# Nanobody design against a Staphylococcaceae DUF1033 domain-containing protein

The target, a DUF1033 domain-containing protein from Staphylococcaceae: MFKVVLLTADYEGWWFFSDWQEHVQVTINCESYKEMELQYIKMCKLLDQKYKVKQTGKYGITSFYNTCDIRYCDDCDDDVQIYHTPLMLIDGKLCEEHVKYLNFLK

The starting nanobody, numbered sequentially along its chain: DVQLVESGGGLVQAGGSLRLSCAASGFTFSKRYMYWGRQAPGKGREWVSGINYAGSSTYYADSVKGRFTISRDNAKNTLYLQMNNLKPEDTALYYCARNANAVLGSGYWGQGTQVTVSS

A model of the two together, with the target as the first chain:
């Protein structure tokens, strides 16, 4: 099963901690690898229009944010930076190649 | 105010071990993801390891995987890094952070503890 998910969390999605499902805001179910890549590129382009900072980590995964998007976390007694990270998943596992999208962001 | 105090660094021979500690205060430690980073002389900062608030999920840079172990004690508000089979390329200032972007130099991190590995 091919999916594109958008994580919105107080960490960049490339960390891919085991509780990542709790941070999923959008899920796009795709019928093929090619559809998954197209949906991933679309989501990255939309995020690039909305957020000023982008940073690339492991597996070529790009996280998008604005430095001013700081929220108070009552449970943490702390301020947290909010990140938006689109991910490609195959059979519930993280794809190890997101590098191709970087060529389309420029 | 948030404070992060690293300790446990020192001079060690290649193949040796060290255990780093990070004492945290000023926030609810048990509700924050925590990270270790390092900066070698003349080089940029790099991620070393990260851990979720429960300690059940961990991440390691490829260069340290299998040799380093991140852990936490939420009752003591303390983050740990067990470093085994140390190599000269592990020589760096090691610091902890409560935000991932702090590891790359855009947020707050602790003062750091120096680890020097001799060949």
């Amino acid at each position: 099963m091919f999916k594109v998910v958008l994580l919105t969390a107080d960490y960049e999605g490339w960390w891919f901690f085991s509780d990542w499902q709790e941070h999923v805001q959008v899920t796009i179910n795709c019928e093929s690898y090619k559809e998954m890549e197209l949906q991933y590129i679309k989501m990255c382009k939309l995020l690039d229009q909305k957020y000023k900072v982008k940073q690339t980590g492991k597996y070529g995964i790009t996280s998008f944010y604005n430095t001013c998007d700081i929220r108070y976390c009552d449970d943490c007694d702390d301020d947290v930076q909010i990140y938006h990270t689109p991910l490609m998943l195959i059979d519930g596992k993280l794809c190890e190649e997101h590098v191709k999208y970087l060529n389309f962001l420029k | 105010d948030v404070q992060l105090v690293e300790s446990g660094g020192g001079l060690v021979q290649a193949g040796g071990s060290l255990r780093l500690s990070c004492a945290a205060s000023g926030f609810t430690f048990s509700k924050r993801y925590m990270y270790w980073g390092r900066q070698a002389p003349g080089k940029g900062r790099e991620w070393v390891s990260g851990i979720n608030y429960a300690g059940s999920s961990t991440y390691y840079a490829d260069s340290v995987k299998g040799r380093f172990t991140i852990s936490r004690d939420n009752a003591k508000n303390t983050l740990y890094l067990q470093m085994n089979n140390l190599k000269p390329e592990d020589t760096a200032l090691y610091y902890c952070a409560r935000n991932a972007n702090a590891v790359l130099g855009s947020g707050y991190w602790g003062q750091g503890t120096q680890v020097t590995v001799s060949s």

Every structure and binding outcome described here was computed, and none was measured.

## Step 1: Thr28→Asn + Arg32→Leu + Gly50→Trp + Arg98→Tyr

In the binder's CDR1, Thr28 hydrogen-bonded to the backbone of target Asp75 and Cys76, and Arg32 lay against Cys76 and Val80. Both Arg32 and CDR3's Arg98 formed salt bridges with target Asp78, while Gly50 in CDR2 grazed target Trp15 and Phe17.

The variant came out far behind the starting design in the prediction, with no reliable binding pose. Removing the positive charges around Asp78 was a plausible cause, though no replacement could be singled out.

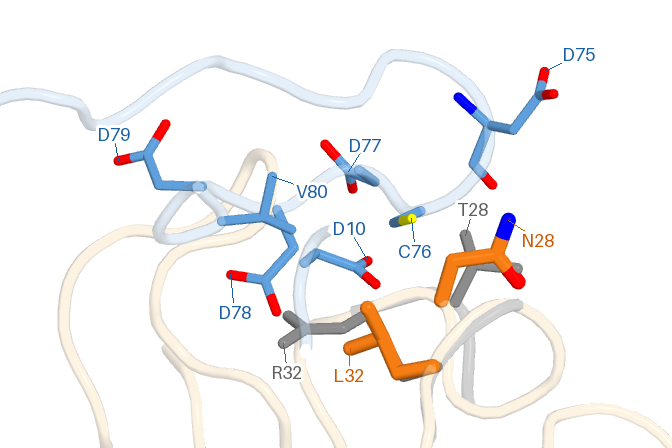
Arg32→Leu and Thr28→Asn laid onto the earlier pose near target Asp75, Cys76 and Asp78, with old side chains gray, new ones orange and target residues blue. These views use one predicted model apiece and draw its polar contacts as dashes; the discussion ignores those that don't recur across predictions.

## Step 2: Ser57→Asn

Ser57 in CDR2 rested against target Phe17 and Ser18 and hydrogen-bonded to the Ser18 backbone. Replacing it was predicted to weaken binding, and the model could not place the variant with confidence. Asparagine can also donate hydrogen bonds, but its longer side chain may have fitted poorly so close to the target's main chain.

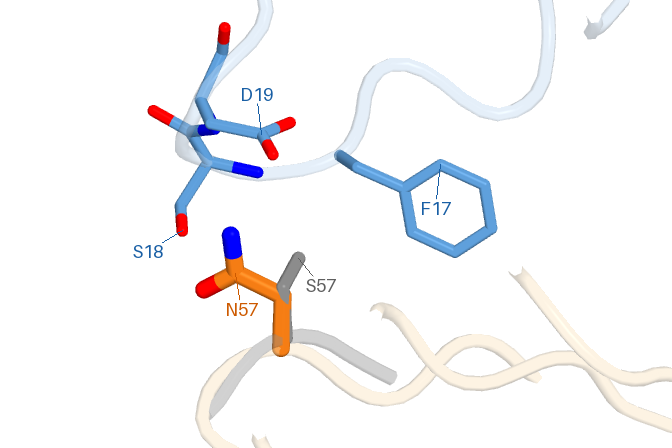
Ser57→Asn superimposed on the earlier pose, beside target Phe17, Ser18 and Asp19.

## Step 3: Lys31→Trp + Ser56→Ile + Ser57→Gln + Tyr59→Val

CDR1's Lys31 leaned on target Asp75 and Cys76. In CDR2, Ser56 brushed target Ser18, Ser57 engaged Phe17 and Ser18, and Tyr59 lay against Trp15 and Lys58.

This combination underperformed in silico and yielded no dependable complex. Lengthening residue 57 and removing the ring at 59 could both have hurt, but their effects were not separated from the rest.

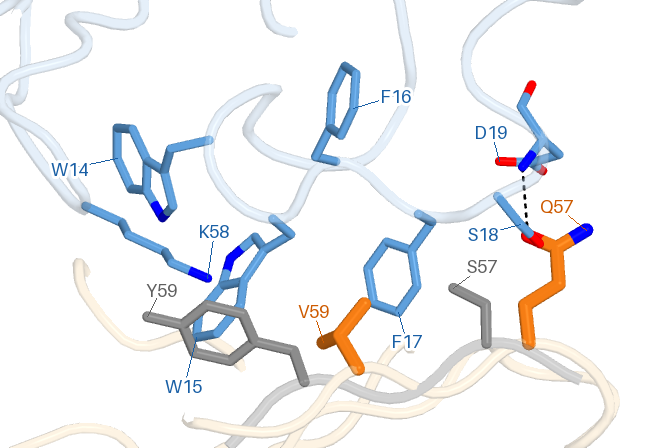
Ser57→Gln and Tyr59→Val near target Trp15, Phe17, Ser18 and Lys58.

## Step 4: Arg32→Asn

Binder Arg32 paired with target Asp78 and touched Cys76 and Val80. With asparagine there, the nanobody was less likely to bind, by the model, and its pose was uncertain. A short, neutral amide probably could not supply the reach or charge that suited this acidic patch.

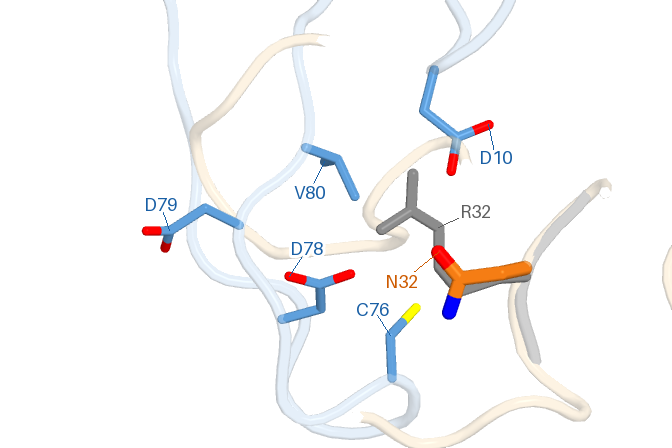
Arg32→Asn overlaid on the earlier pose, with target Asp10, Cys76, Asp78 and Val80.

## Step 5: Val103→Phe

Val103 in CDR3 had no consistent contact with the target. The replacement outperformed the starting design in silico and became the current lead.

Phe103 found no steady partner either, but binder Tyr59 gained packing against target Phe17, and binder Ala100 against target Tyr11. The benefit may have been indirect, with the larger side chain changing how CDR3 and the rest of the nanobody settled.

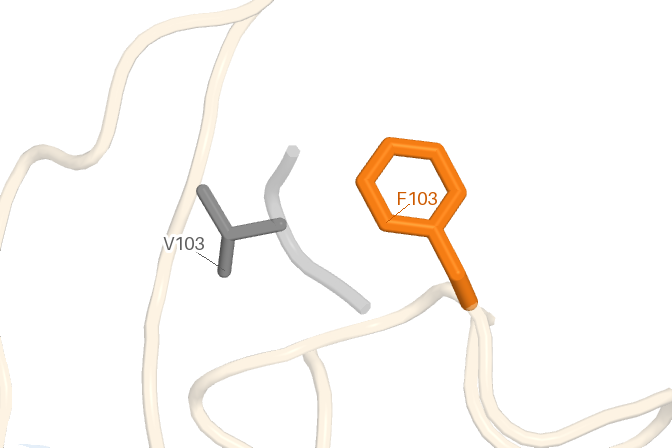
Val103→Phe with the old binder laid onto the new pose and no target residue near enough to draw.

## Step 6: Ala54→Asp + Ala100→Pro

Ala54 in CDR2 made no lasting target contact, whereas Ala100 in CDR3 sat against target Tyr11 and Trp15. The pair was predicted to strengthen binding, and both replacements joined Phe103 in the current lead.

Pro100 touched the same aromatic residues, and Asp54 remained without a partner, so the contacts did not explain the gain. Proline may have stiffened the loop, but neither replacement was tested alone.

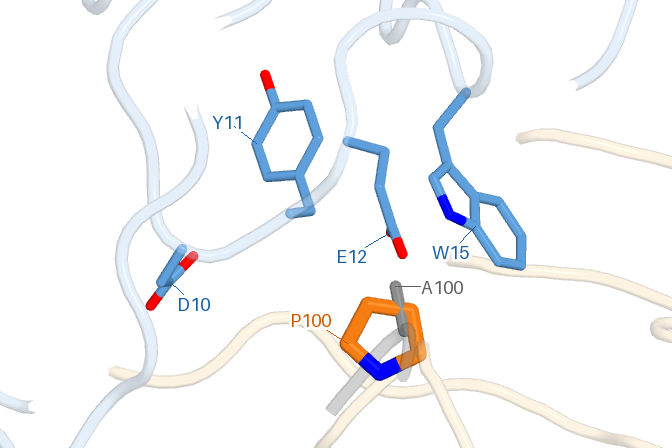
Ala100→Pro beside target Asp10, Tyr11, Glu12 and Trp15.

## Step 7: Tyr35→Ala + Asn101→Asp

CDR1's Tyr35 nestled against target Trp15 and Phe17, and CDR3's Asn101 touched target Tyr83. By the model, this variant was far less likely to bind than the current lead, and no convincing pose emerged. Alanine probably left a gap in the aromatic packing, and aspartate may have been unwelcome near an already acidic surface.

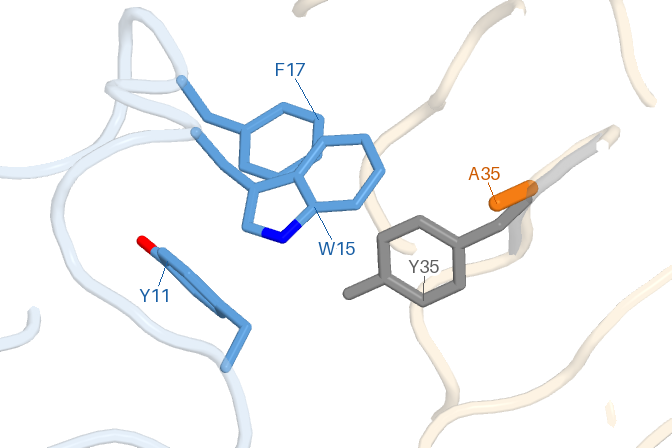
Tyr35→Ala placed on the earlier pose, facing target Tyr11, Trp15 and Phe17.

## Step 8: Lys31→Leu + Ile51→Pro

Binder Lys31 contacted target Asp75 and Cys76, while Ile51 in CDR2 only skimmed target Phe17. The prediction put this pair far behind the current lead, without a trustworthy pose. Proline lacks a backbone NH and may have disrupted the strand leading into CDR2. Losing a positive charge near Asp75 was another possible cost.

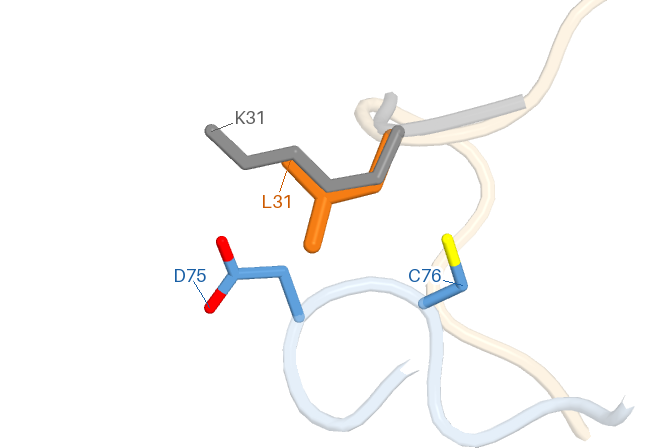
Lys31→Leu laid onto the earlier pose next to target Asp75 and Cys76.

## Step 9: Thr28→Ser + Asn52→Thr + Arg98→His + Asn101→Ser

Binder Thr28 held the backbone of target Asp75 and Cys76, and CDR2's Asn52 hydrogen-bonded to target Asp19. In CDR3, Arg98 paired with target Asp78 and Asn101 touched target Tyr83. Together the replacements underperformed in silico.

Ser28 preserved threonine's contacts, Ser101 hydrogen-bonded to Tyr83, and binder Pro100 gained packing with target Glu12 and Tyr83. However, Thr52 traded Asp19 for contact with target Phe17, His98 scarcely reached Asp78, and binder Tyr33 lost its hydrogen bond to target His23. The lost salt bridge and hydrogen bonds probably outweighed the gains.

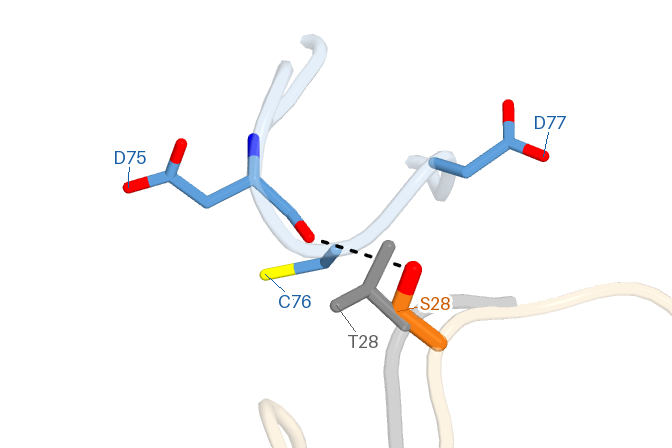
Thr28→Ser alongside target Asp75, Cys76 and Asp77.

## Step 10: Phe103→Arg

In the current lead, Phe103 made only glancing contact with target Gln55. Arginine was predicted to weaken binding greatly, and the model found no well-defined complex. So light a contact did not explain the drop. As in step 5, this position may have acted through the shape of CDR3, with an aromatic ring serving better than valine or a flexible, charged chain.

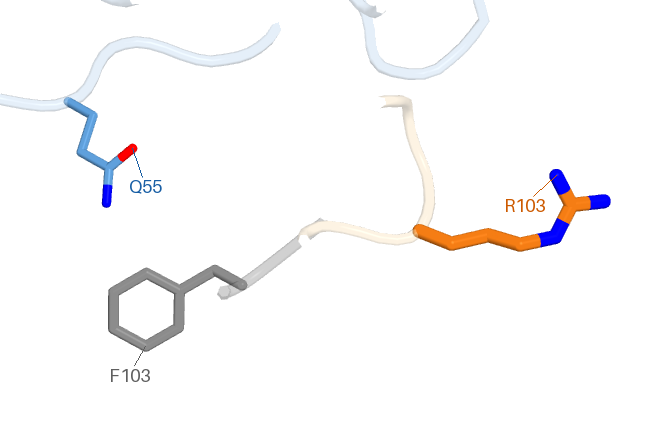
Phe103→Arg superimposed on the earlier pose near target Gln55.

## Step 11: Lys31→Asn + Ile51→Val + Tyr59→Phe + Asn99→Lys

Binder Lys31 lay against target Asp75 and Cys76, Ile51 grazed target Phe17, and Tyr59 met target Trp15 and Lys58. Asn99 in CDR3 had no regular partner.

The variant came out far behind in the prediction and could not be placed reliably. The cause remained unresolved. Like steps 3 and 8, this one removed Lys31, but that lysine was never changed alone.

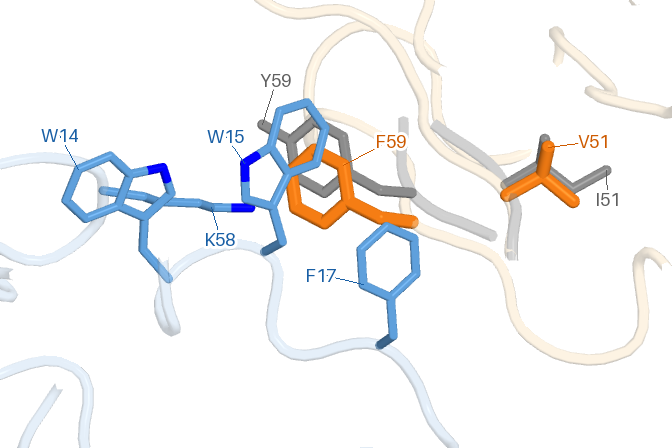
Tyr59→Phe and Ile51→Val with target Trp14, Trp15, Phe17 and Lys58.

## Step 12: Tyr35→Leu

The ring of binder Tyr35 contacted both Trp15 and Phe17 on the target. Leucine underperformed in silico by a wide margin.

Leu35 still reached Trp15 but lost Phe17. Hydrogen bonds from binder Tyr33, Asn52 and Ser57 to target His23, Asp19 and Ser18, respectively, also disappeared. Hydrophobicity alone was apparently insufficient: the broad ring may have seated the neighboring polar contacts, which would also fit the alanine result in step 7.

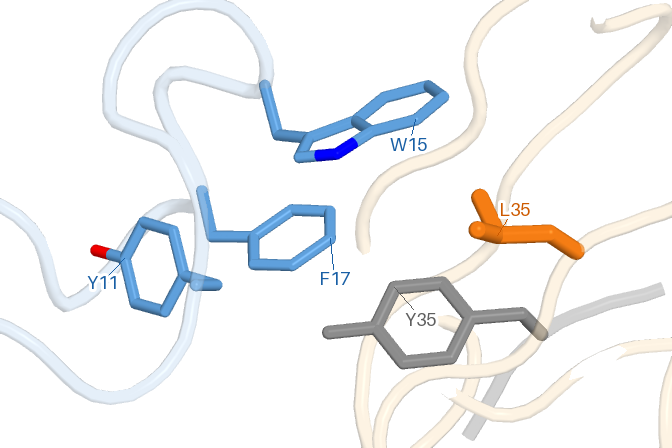
Tyr35→Leu opposite target Tyr11, Trp15 and Phe17.

## Step 13: Asn101→Pro

Asn101 in CDR3 rested on target Tyr83. Proline made the nanobody much less likely to bind, by the model.

Pro101 had no stable target contact. Over in CDR1, Phe27 came away from target Asp78, and Thr28 lost hydrogen bonds to the backbone of Asp75 and Cys76. Restricting the backbone here may have shifted the whole binder, even though proline had been accommodated one residue earlier.

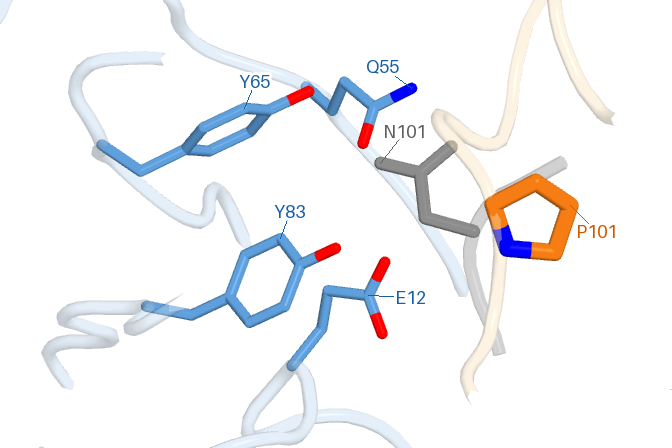
Asn101→Pro among target Glu12, Gln55, Tyr65 and Tyr83.

## Step 14: Asn52→Tyr

Asn52 in CDR2 touched and hydrogen-bonded to target Asp19. The variant came out about level in the prediction, so the current lead kept asparagine.

Tyr52 maintained the Asp19 interactions and added packing against target Phe17. Binder Tyr33 switched its hydrogen bonding from target Asp19 and His23 to Asp10, the backbone of binder Tyr60 bonded to target Lys58, and binder Thr28 lost its bond to target Asp75. Gains and losses seemingly canceled.

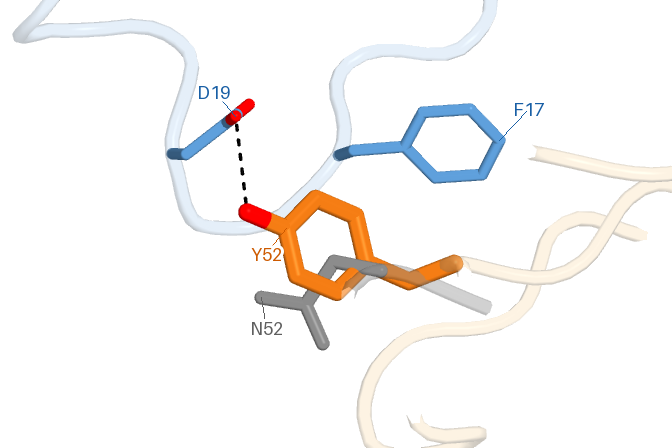
Asn52→Tyr next to target Phe17 and Asp19.

## Step 15: Tyr53→Arg

Tyr53 in CDR2 had no persistent target contact. With arginine, the nanobody was more likely to bind, by the model, and this became the current lead. Arg53 formed a salt bridge with Glu22, in a target helix. The long, positive side chain probably helped by reaching a carboxylate that tyrosine had left unused.

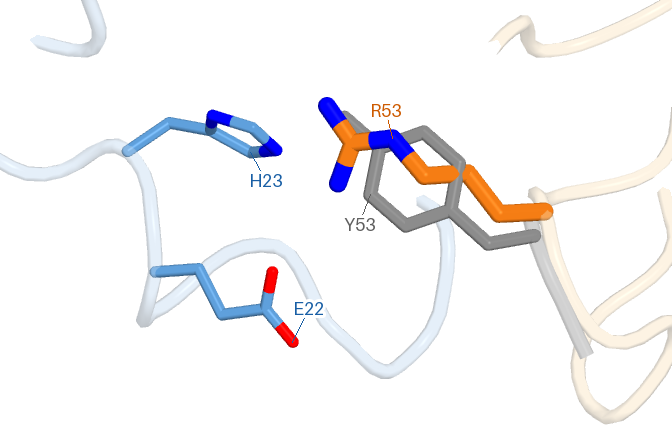
Tyr53→Arg beside target Glu22 and His23.

## Step 16: Pro100→Ser + Ala102→Ile + Ser106→Asn + Gly107→Ala

Of these CDR3 residues, only Pro100 consistently touched the target, at Tyr11 and Trp15. The set came out ahead in the prediction, and all its replacements entered the current lead.

Ser100 gave up Tyr11, stayed against Trp15, and hydrogen-bonded to target Glu12 and Trp15. Binder Asn101 gained a hydrogen bond to target Tyr83, while binder Asn52 and Phe103 settled against target Phe17 and Gln55, respectively. Binder Ser57 lost a hydrogen bond to target Ser18 but kept the one to its backbone. A small hydroxyl that both donates and accepts plausibly suited position 100, although the other replacements may have helped by reshaping the loop.

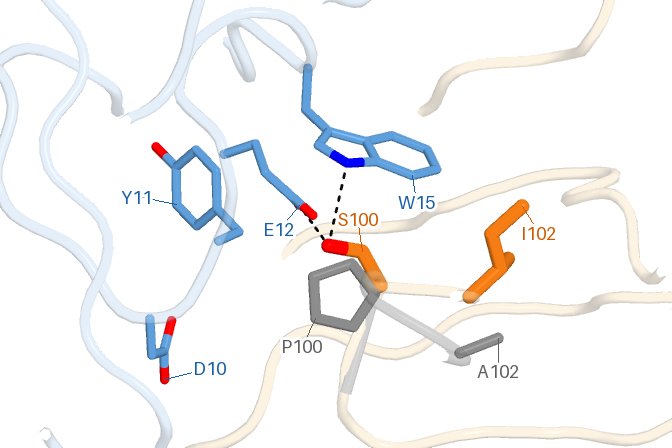
Pro100→Ser and Ala102→Ile near target Asp10, Tyr11, Glu12 and Trp15.

## Step 17: Ser57→Asp + Asn99→Asp

Binder Ser57 sat against target Phe17 and Ser18, bonding to the latter's backbone, and binder Asn99 now hydrogen-bonded to target Tyr83. The pair was predicted to weaken binding sharply and left the pose unresolved. Charged aspartate side chains cannot donate hydrogen bonds, and the acidic target may also have repelled them. Either replacement could have been responsible.

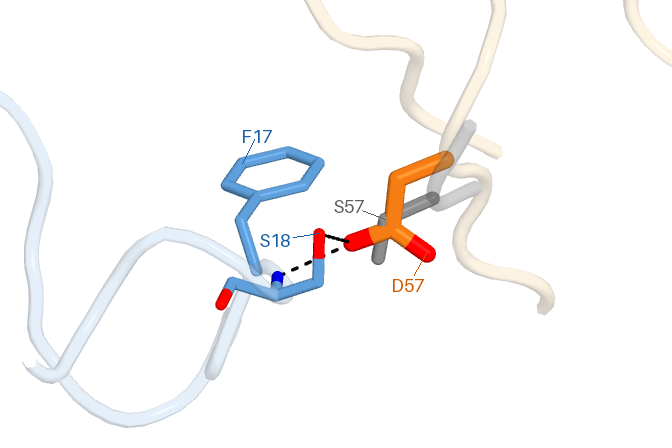
Ser57→Asp alongside target Phe17 and Ser18.

## What the predictions favored

The best design overall came from step 16 and finished far ahead of the start in the prediction, with a confidently modeled interface. It carried Tyr53→Arg + Ala54→Asp + Ala100→Ser + Ala102→Ile + Val103→Phe + Ser106→Asn + Gly107→Ala.

Its sequence: DVQLVESGGGLVQAGGSLRLSCAASGFTFSKRYMYWGRQAPGKGREWVSGINRDGSSTYYADSVKGRFTISRDNAKNTLYLQMNNLKPEDTALYYCARNSNIFLGNAYWGQGTQVTVSS

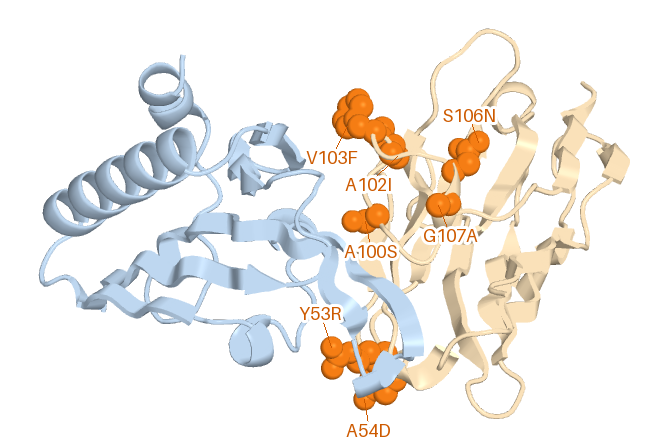
The final complex, with the target pale blue, the binder pale orange and side chains that differ from the start as orange spheres.

The predictions favored aromatic packing against target Tyr11, Trp15 and Phe17, supplied by binder Tyr33, Tyr35, Trp47 and Tyr59, with the clearest evidence for Tyr35. They also favored long, positive side chains facing the target's carboxylates: Arg32 at Asp10 and Asp78, Arg98 at Asp78, and Arg53 at Glu22.

Compact polar residues completed the modeled interface. Binder Thr28 and Ser57 bonded to the target backbone, Asn52 to Asp19, Ser100 to Glu12 and Trp15, and Asn99 and Asn101 to Tyr83. At binder position 103, phenylalanine was preferred to valine and arginine.

Single replacements in the binder argued against asparagine at 32 or 57, leucine at 35, proline at 101 and arginine at 103. Less directly, predictions for the combinations argued against removing Lys31 or Arg98, putting proline at 51, or adding aspartate at 57, 99 or 101.